# Side-chain changes in a minibinder against a bacterial COQ10 START domain protein

The target is the bacterial coenzyme Q-binding protein COQ10 START domain-containing protein.

Target sequence: MERFEVAENVPLPVDVVWSAHEDVRLLERVSPPFPSVRIKESNIVCGPNSQFTVRVELGGWGVDWQVKITHWDPPICFIDEQVSGPFKFWEHTHHFMPITSESTRIVDSIKYELNPLLDGTVIRLGLEAMFKVRMQNLKQALLSR

Starting minibinder: KKKKEEKEAKKKIKIFKKALKKNYSDDILILIADMLIALAELYPDYRKEFKKLYYIIVAELKRRRRRR

Structure prediction before any mutation:
Amino acid sequence: MERFEVAENVPLPVDVVWSAHEDVRLLERVSPPFPSVRIKESNIVCGPNSQFTVRVELGGWGVDWQVKITHWDPPICFIDEQVSGPFKFWEHTHHFMPITSESTRIVDSIKYELNPLLDGTVIRLGLEAMFKVRMQNLKQALLSR
Amino acid sequence: KKKKEEKEAKKKIKIFKKALKKNYSDDILILIADMLIALAELYPDYRKEFKKLYYIIVAELKRRRRRR
């Protein structure tokens, strides 16, 4: 079982940060424009037991990653878990911790297990880079509101 | 700080270049390609080097399609 975290502080109240995460399209906004990352379902809102498909596309090739929200504790925490995808196990915990009434610490905690044939070092370094970029883009997206 | 960033980027380029010699599934190659774009964003002075590895994956996926 592998795990890592990425975290950032944002100068926004926790309720504002939480509300932004209720829109599943946020994932599309914080991901690089290529390869494309899209939510396949057209009208879905994050909530308890919401299930959606993240499609990562590279030219004519795609990977579908089906996830489900398994824990929902507004405005401080929600968890999404892989239903179907490239990992043996995947759990992404989103924590939103008020620092002050006008600032929040966002923590993405990832816990995962690889199929035995995968290179653990490459996947760990790659995932850490992906979530660091997504966190940086998230901060920019939140501040540009 | 820039010297440390250079050392980290070059190490990661070497690690990923070695990993791409393995026979990964199409799905895993797509995942690694996404990771390489993230690395290119984190290390913009080495963007071209990470993108070169990304295009190696694209070429390999094209080659696999022709064999099928």
């Amino acid at each position: 079982m592998e795990r890592f975290e990425v975290a950032e502080n944002v100068p926004l109240p926790v309720d504002v940060v939480w509300s932004a995460h209720e829109d599943v399209r946020l994932l599309e906004r914080v991901s690089p424009p290529f390869p494309s990352v899209r939510i396949k379902e057209s009208n879905i809102v994050c909530g308890p037991n919401s299930q959606f498909t993240v499609r990562v596309e590279l030219g004519g090739w795609g990977v579908d990653w089906q996830v489900k929200i398994t824990h929902w504790d507004p405005p401080i925490c929600f968890i999404d878990e892989q239903v179907s995808g490239p990992f043996k196990f995947w759990e992404h915990t989103h924590h939103f911790m008020p620092i002050t009434s006008e600032s929040t610490r966002i923590v993405d905690s990832i816990k995962y297990e690889l199929n035995p044939l995968l290179d653990g070092t490459v996947i760990r370094l790659g995932l850490e880079a992906m979530f660091k970029v997504r966190m940086q883009n998230l901060k920019q997206a939140l501040l540009s509101r | 700080k820039k010297k440390k960033e250079e050392k980290e980027a070059k190490k990661k380029i070497k690690i990923f270049k070695k990993a791409l010699k393995k026979n990964y599934s199409d799905d895993i190659l797509i995942l690694i390609a996404d990771m390489l774009i993230a690395l290119a964003e984190l290390y913009p002075d080495y963007r071209k080097e990470f993108k070169k590895l990304y295009y190696i994956i694209v070429a390999e996926l094209k080659r696999r399609r022709r064999r099928r």

Every structure and binding verdict here comes from a computed prediction, not a measurement.

## Helices 1 and 2 and their neighbours

The first variant makes the changes F16Y and E41K in the starting design, our baseline, and is expected to leave binding about the same. Binder Tyr16, in helix 1, keeps the phenylalanine's contact with target Val122 and adds hydrogen bonds to the backbone of Val122 and Gly126. In helix 2, binder Lys41 stays against target Val133 but loses Pro32. The trade brings no net gain, and neither change is kept.

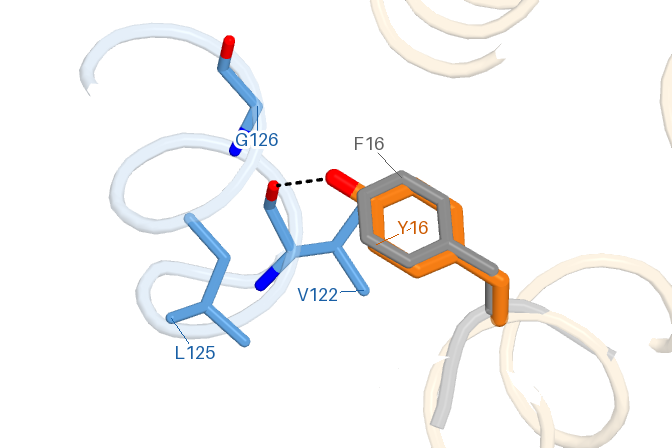
F16Y beside target Val122, Leu125 and Gly126, with the old side chain gray, the new one orange and target residues blue. These views use one predicted model apiece and draw its polar contacts as dashes; the text counts only contacts that most of the models share.

Combining I15T with I30W is expected to hurt badly. In the baseline, binder Ile15 rests on target Thr121 and Leu125, while binder Ile30 lies against target Val56, Trp61, Gly62 and Val63. Threonine offers less nonpolar surface and tryptophan may be too bulky, but the variant cannot be placed reliably on the target, so both explanations are guesses.

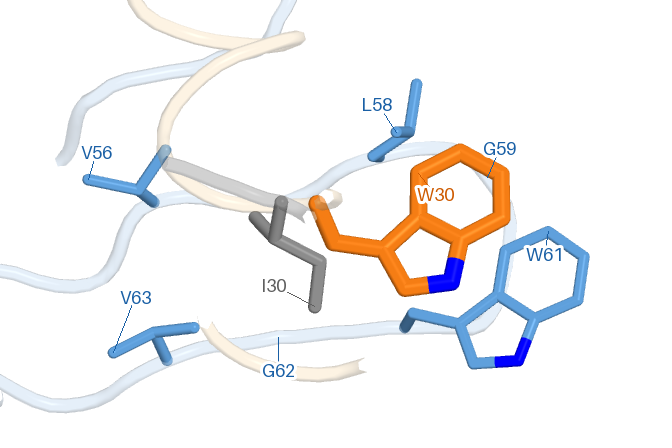
I30W, overlaid on the earlier design's pose, near target Val56, Leu58, Trp61 and Val63.

With I28L and L42W, the expected harm is large. The binder settles into a different pose, in which its residue 28 loses target Leu118 and finds no stable partner. Binder Leu42 lies on target Ala129, Lys132 and Val133 in the baseline, whereas the tryptophan meets Pro33 and Phe34. The large ring may not fit against the target helix, though either change could drive the shift.

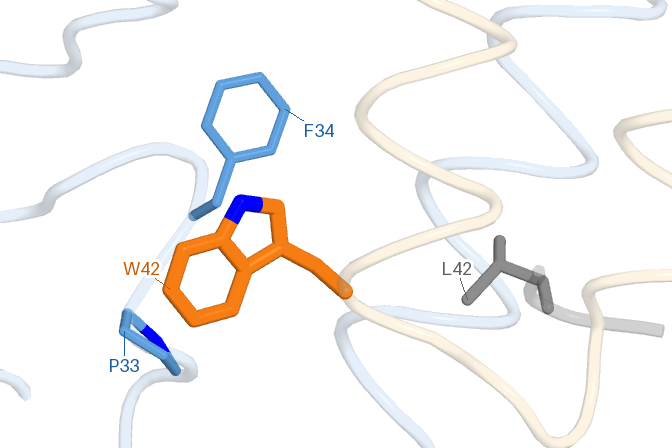
L42W beside target Pro33 and Phe34, with the old binder overlaid on the new pose.

The pair I28L and I37L is expected to hurt severely. The binder's original isoleucines touch target loops, residue 28 at Leu118 and residue 37 at Pro32 and Pro35, and the variant has no dependable binding mode. Leucine matches isoleucine in size and differs in where it branches, which suggests that shape matters at one or both sites.

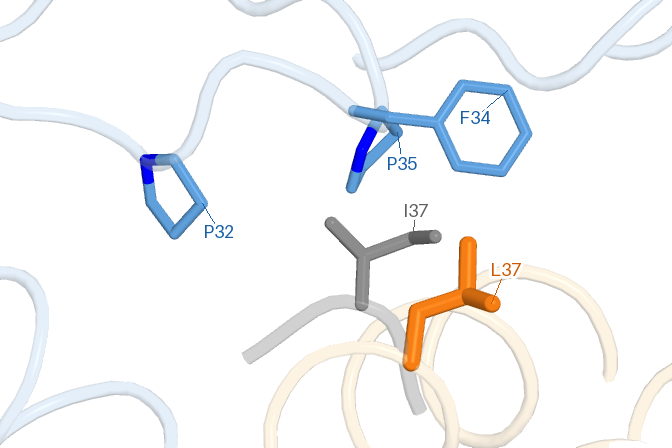
I37L next to target Pro32, Phe34 and Pro35.

Next come D27E and Y54E, which are expected to do substantial harm. Binder Asp27 normally touches target Val63, and binder Tyr54, in helix 3, spreads its ring across target Phe34, Pro35 and Leu58. No trustworthy complex emerges. Putting a carboxylate against that nonpolar patch seems a likelier cause than lengthening an existing acid, but the effects are not separated.

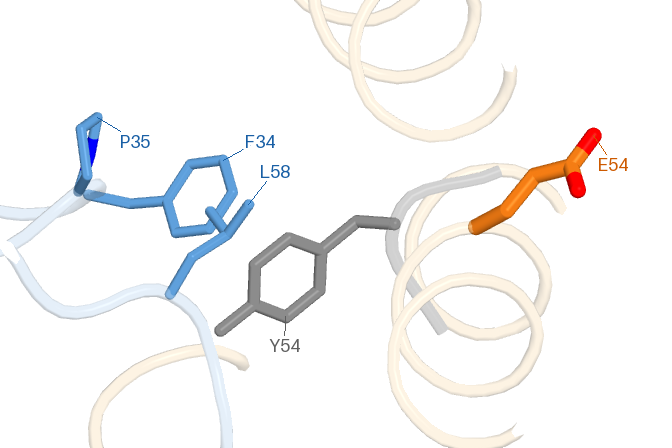
Y54E facing target Phe34, Pro35 and Leu58.

A variant carrying I28L and L61E is expected to hurt binding greatly. The changes affect binder Ile28, against target Leu118, and binder Leu61, against target Trp61, and the resulting pose is uncertain. Glutamate is plausibly a poor substitute for leucine beside an indole ring. I28L has now fared badly with each of its partners, which makes it suspect without isolating it.

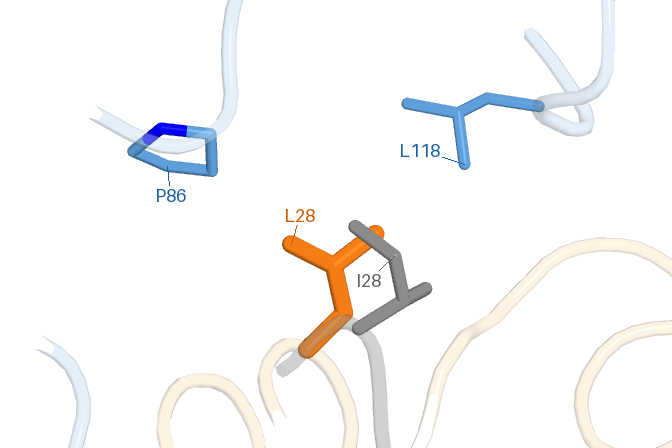
I28L, superimposed on the earlier design's pose, with target Pro86 and Leu118.

For D27K with D34I, the expectation is serious harm. The baseline's Asp27 touches target Val63, and its Asp34 touches target Pro35 and Val56. Replacing both acids shifts the charge of helix 2 considerably and introduces a beta-branched side chain, which may fit awkwardly. Without a reliable pose, the contacts cannot settle the cause.

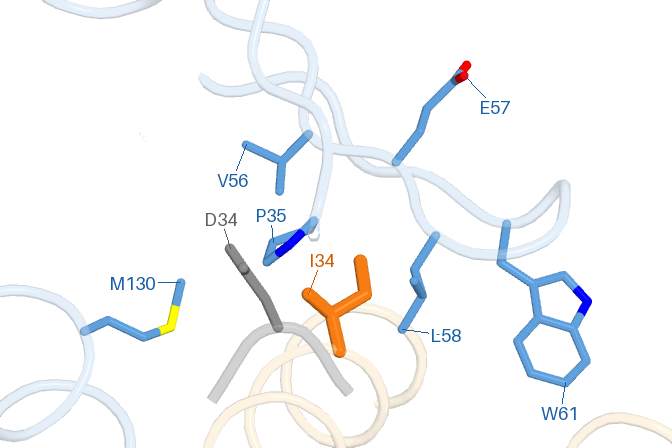
D34I among target Pro35, Val56, Leu58 and Met130.

Together, I30Y and E41I are expected neither to help nor to hurt. Binder Tyr30 exchanges target Val56 for Leu58 and hydrogen-bonds to the backbone of Trp61, while binder Ile41 keeps target Pro32 and Val133. Elsewhere, binder Leu31 and Ala38 gain target Met130 and Val133, respectively, but binder Leu61 and Lys62 lose target Trp61, and binder Ile37 loses target Pro35. Gains and losses appear to cancel.

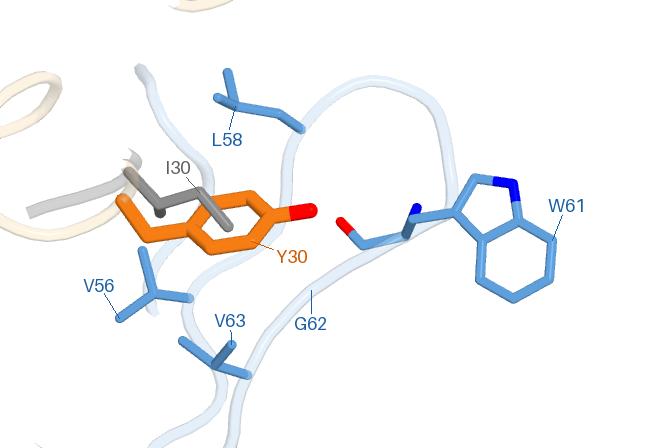
I30Y alongside target Val56, Leu58, Trp61 and Val63.

Introducing M35L and L42K is expected to hurt a great deal. In the baseline, binder Met35 fits among target Ile123, Gly126, Leu127 and Met130, and binder Leu42 meets target Ala129, Lys132 and Val133. Leucine may lack methionine's reach, and a new lysine could be repelled by target Lys132. The variant's placement is too uncertain to check either idea, and the starting design remains the baseline.

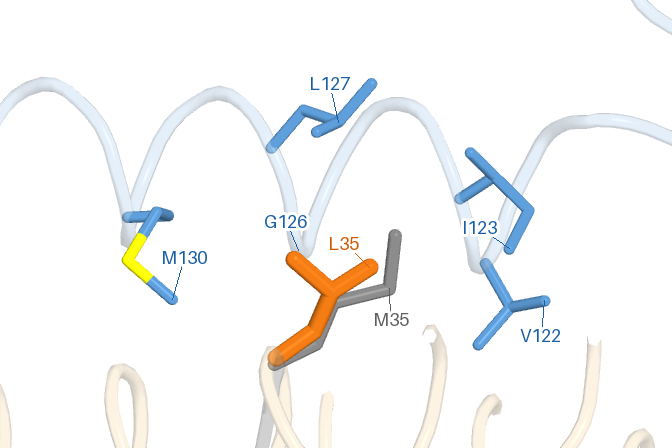
M35L against target Ile123, Gly126, Leu127 and Met130.

## Around target Trp61 and Met130

The changes K11Y and D26P are expected to help. Neither original residue has a stable target contact. Binder Tyr11 only grazes target Thr121 and Leu125, but binder Pro26 settles against target Trp61, and proline often suits the beginning of a helix, where this one sits. Binder Ile30 gains target Leu58, binder Leu31 gains target Met130, and binder Ile15 moves from target Leu125 to Val122.

The predicted improvement comes even though binder Lys22 loses its salt bridge to target Asp119 and binder Ile37 leaves target Pro35. Neither change can take sole credit, and both enter the new baseline.

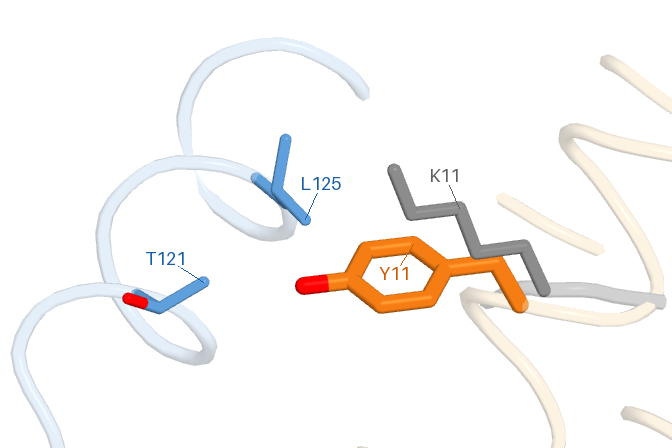
K11Y near target Thr121 and Leu125.

On this baseline, M35I with L61A is expected to hurt heavily. Binder Ile35 retains only target Gly126, giving up Ile123, Leu127 and Met130. Binder Leu61 covers target Leu58, Gly59 and Trp61 and makes a backbone hydrogen bond to Trp61, whereas alanine hardly reaches that tryptophan. Shorter side chains probably leave both patches underfilled, and the return of binder Lys22's salt bridge does not compensate.

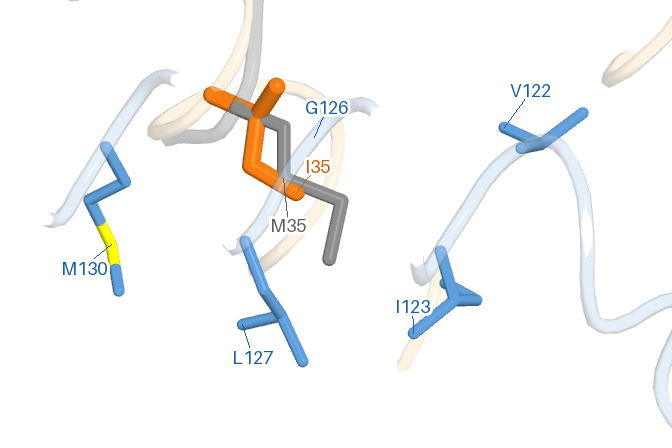
M35I beside target Ile123, Gly126, Leu127 and Met130.

Y54R and L61E together are expected to cause major harm. Binder Arg54 loses target Phe34 and Pro35 and merely brushes Leu58, while binder Glu61 makes only glancing contact with target Trp61. The loss spreads to helix 2, where binder Pro26 leaves target Trp61 and binder Leu31 and Asp34 leave target Met130. Charged groups seem ill suited to this stretch of helix 3, and new contacts from binder Ile15 and Tyr24 do not make up for them.

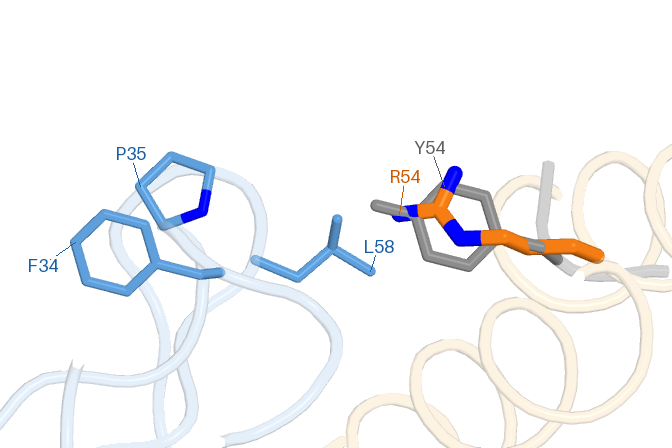
Y54R with target Phe34, Pro35 and Leu58.

Making D34Q and R68Q is expected to help binding. Binder Gln34 keeps target Pro35 and Met130 and adds Val56, plausibly because a longer, uncharged side chain suits those nonpolar surroundings. At the binder's C-terminus, Gln68 lies against target Trp61, which the arginine only skims. Either change may supply the benefit, and both are carried forward into the baseline.

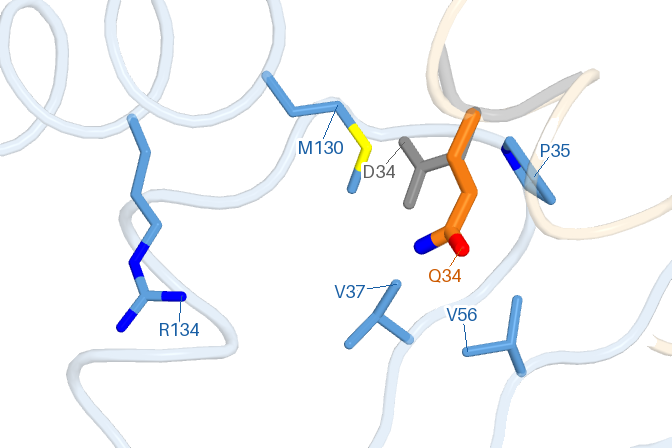
D34Q among target Pro35, Val37, Val56, Met130 and Arg134.

## The target loops and helix flanking binder helix 2

With D27S and E41Y, no appreciable change in binding is expected. Binder Ser27 holds target Val63 as the aspartate does, and binder Tyr41 adds target Pro32 to its contact with Val133, while binder Tyr24 slips off target Leu118. Position 41 has now accepted basic, aliphatic and aromatic replacements, so it appears to have little chemical preference. The baseline stays.

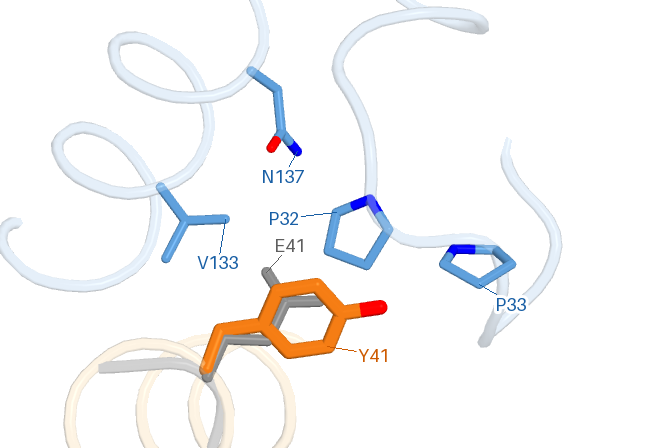
E41Y near target Pro32, Pro33, Val133 and Asn137.

The loop changes K22M and Y24V are expected to be roughly neutral. Binder Met22 reaches target Leu118, where the lysine has no lasting contact, and binder Val24 preserves the tyrosine's contact with the same leucine. Binder Ile32 joins them. Extra nonpolar packing around target Leu118 apparently adds little, and the changes are not kept.

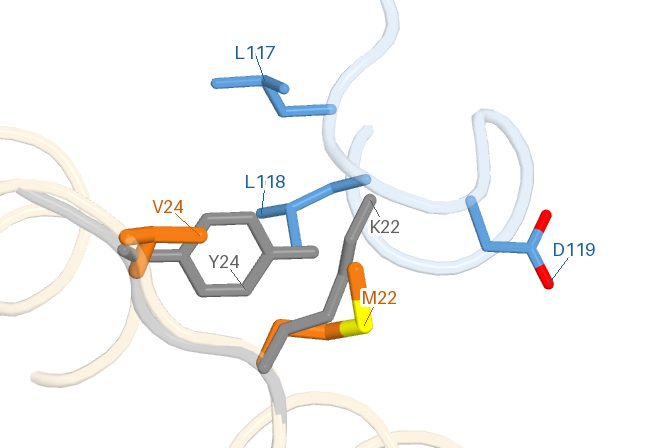
Y24V and K22M by target Leu117, Leu118 and Asp119.

Pairing F16N with V58I is expected to hurt markedly. Binder Ile58 touches target Leu58 just as the valine does, but binder Asn16 loses target Val122. Its helix 1 neighbours follow: binder Ile15 and Ala19 also leave target Val122, and binder Lys12 leaves target Leu125. This points to the aromatic ring as a support for helix 1 packing, although a contribution from V58I cannot be excluded.

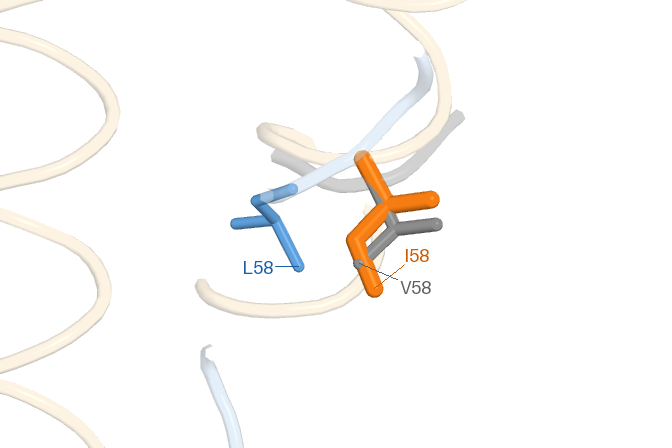
V58I next to target Leu58.

M35F plus R65K is expected to make little difference. Binder Phe35 reaches the same target residues as methionine, namely Ile123, Gly126, Leu127 and Met130. Since target Gly126 has no side chain, it may leave a hollow that these residues fill better than leucine or isoleucine can. Binder Lys65 preserves the hydrogen bond to the backbone of target Gly60 and the contact with Trp61. Some neighbouring contacts are traded, and the baseline is unchanged.

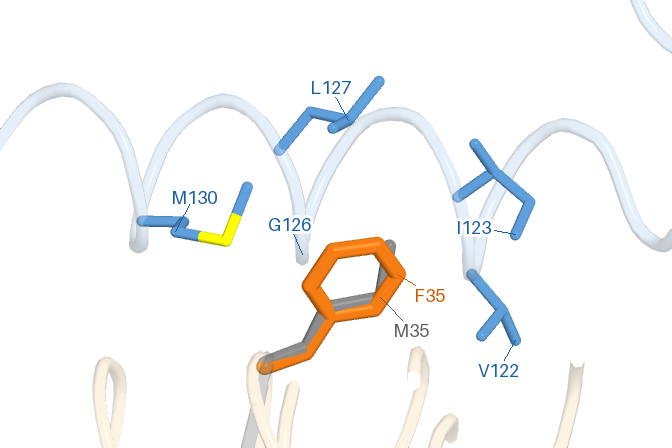
M35F facing target Ile123, Gly126, Leu127 and Met130.

From I37E and Y46F, neither help nor harm is expected. Binder Glu37 keeps target Pro32 but loses Phe34, which binder Tyr54 also releases. Binder residue 46 has no persistent target contact with either ring. Tolerance of a charge at position 37 suggests a permissive site, and adds to the suspicion that I28L drives the earlier loss with I37L. Neither change is adopted.

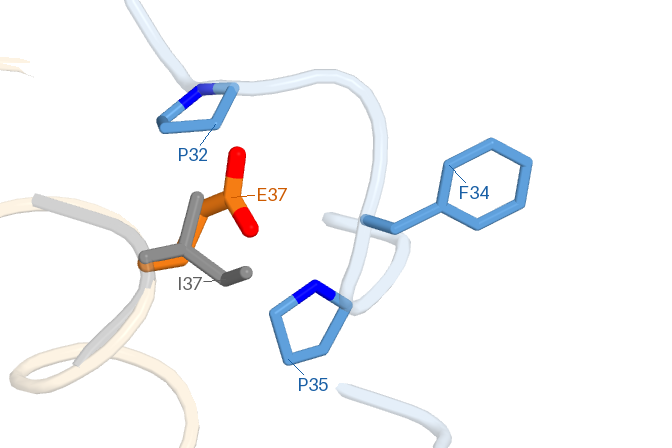
I37E beside target Pro32, Phe34 and Pro35.

The variant with Q34M and I37F is expected to bind about as well as the baseline. Binder Met34 retains target Pro35, Val56 and Met130 and extends to Trp65, while binder Phe37 covers target Pro32, Pro33 and Phe34. Binder Tyr11 and Leu31 also gain contacts, but binder Ile30 loses target Leu58 and binder Tyr54 loses target Phe34. The packing may be redistributed more than improved, and the baseline stands.

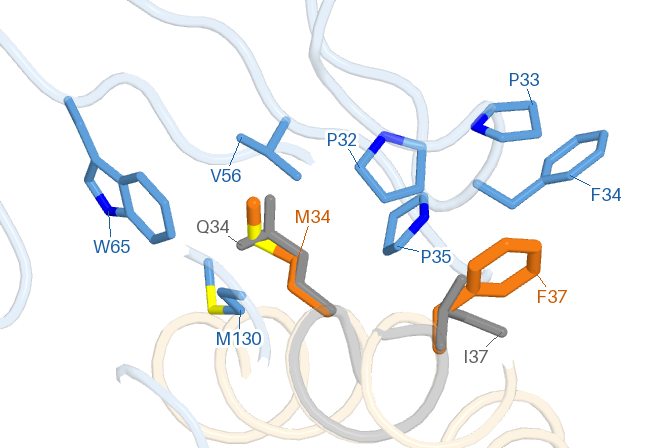
Q34M and I37F with target Pro32, Phe34, Pro35, Val56, Trp65 and Met130.

## The whole interface

The best design carries K11Y, D26P, D34Q and R68Q. It is predicted to bind far better than the starting design, and its interface is modelled with confidence.

Final sequence: KKKKEEKEAKYKIKIFKKALKKNYSPDILILIAQMLIALAELYPDYRKEFKKLYYIIVAELKRRRRRQ

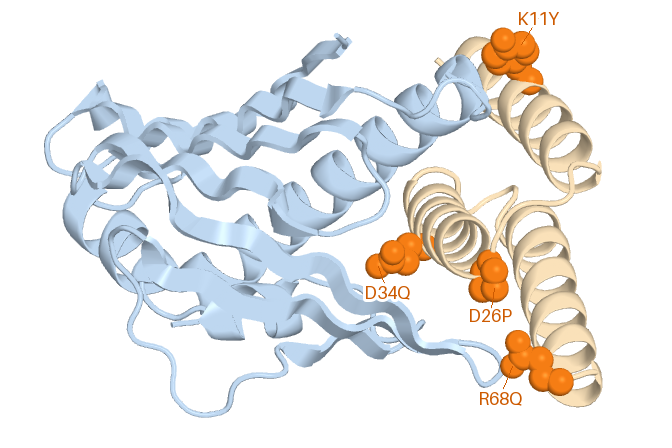
The final complex, with the target pale blue, the binder pale orange and the side chains of K11Y, D26P, D34Q and R68Q as orange spheres.

The predictions favor a largely nonpolar binding face with well-matched shapes. Against the target's helical surface, they favor an aromatic ring at binder position 16 for target Val122, methionine or phenylalanine at 35 over target Gly126, and the original leucine at 42. On the adjoining strands and loops, they favor keeping binder Tyr54 against target Phe34, Pro35 and Leu58, and binder Leu61 against target Trp61. The predicted gains accompany further packing on that tryptophan from binder Pro26 and Gln68, and a long, uncharged side chain at 34, where glutamine and methionine both appear to fit.

Binder positions 22, 24, 37 and 41 look permissive, and added contacts there bring no predicted gain. The models argue against charges at binder positions 54 and 61, shorter branched residues at 35, a small polar residue at 16, and even the mild-looking I28L. Because every variant combines two changes, each of these preferences remains an inference.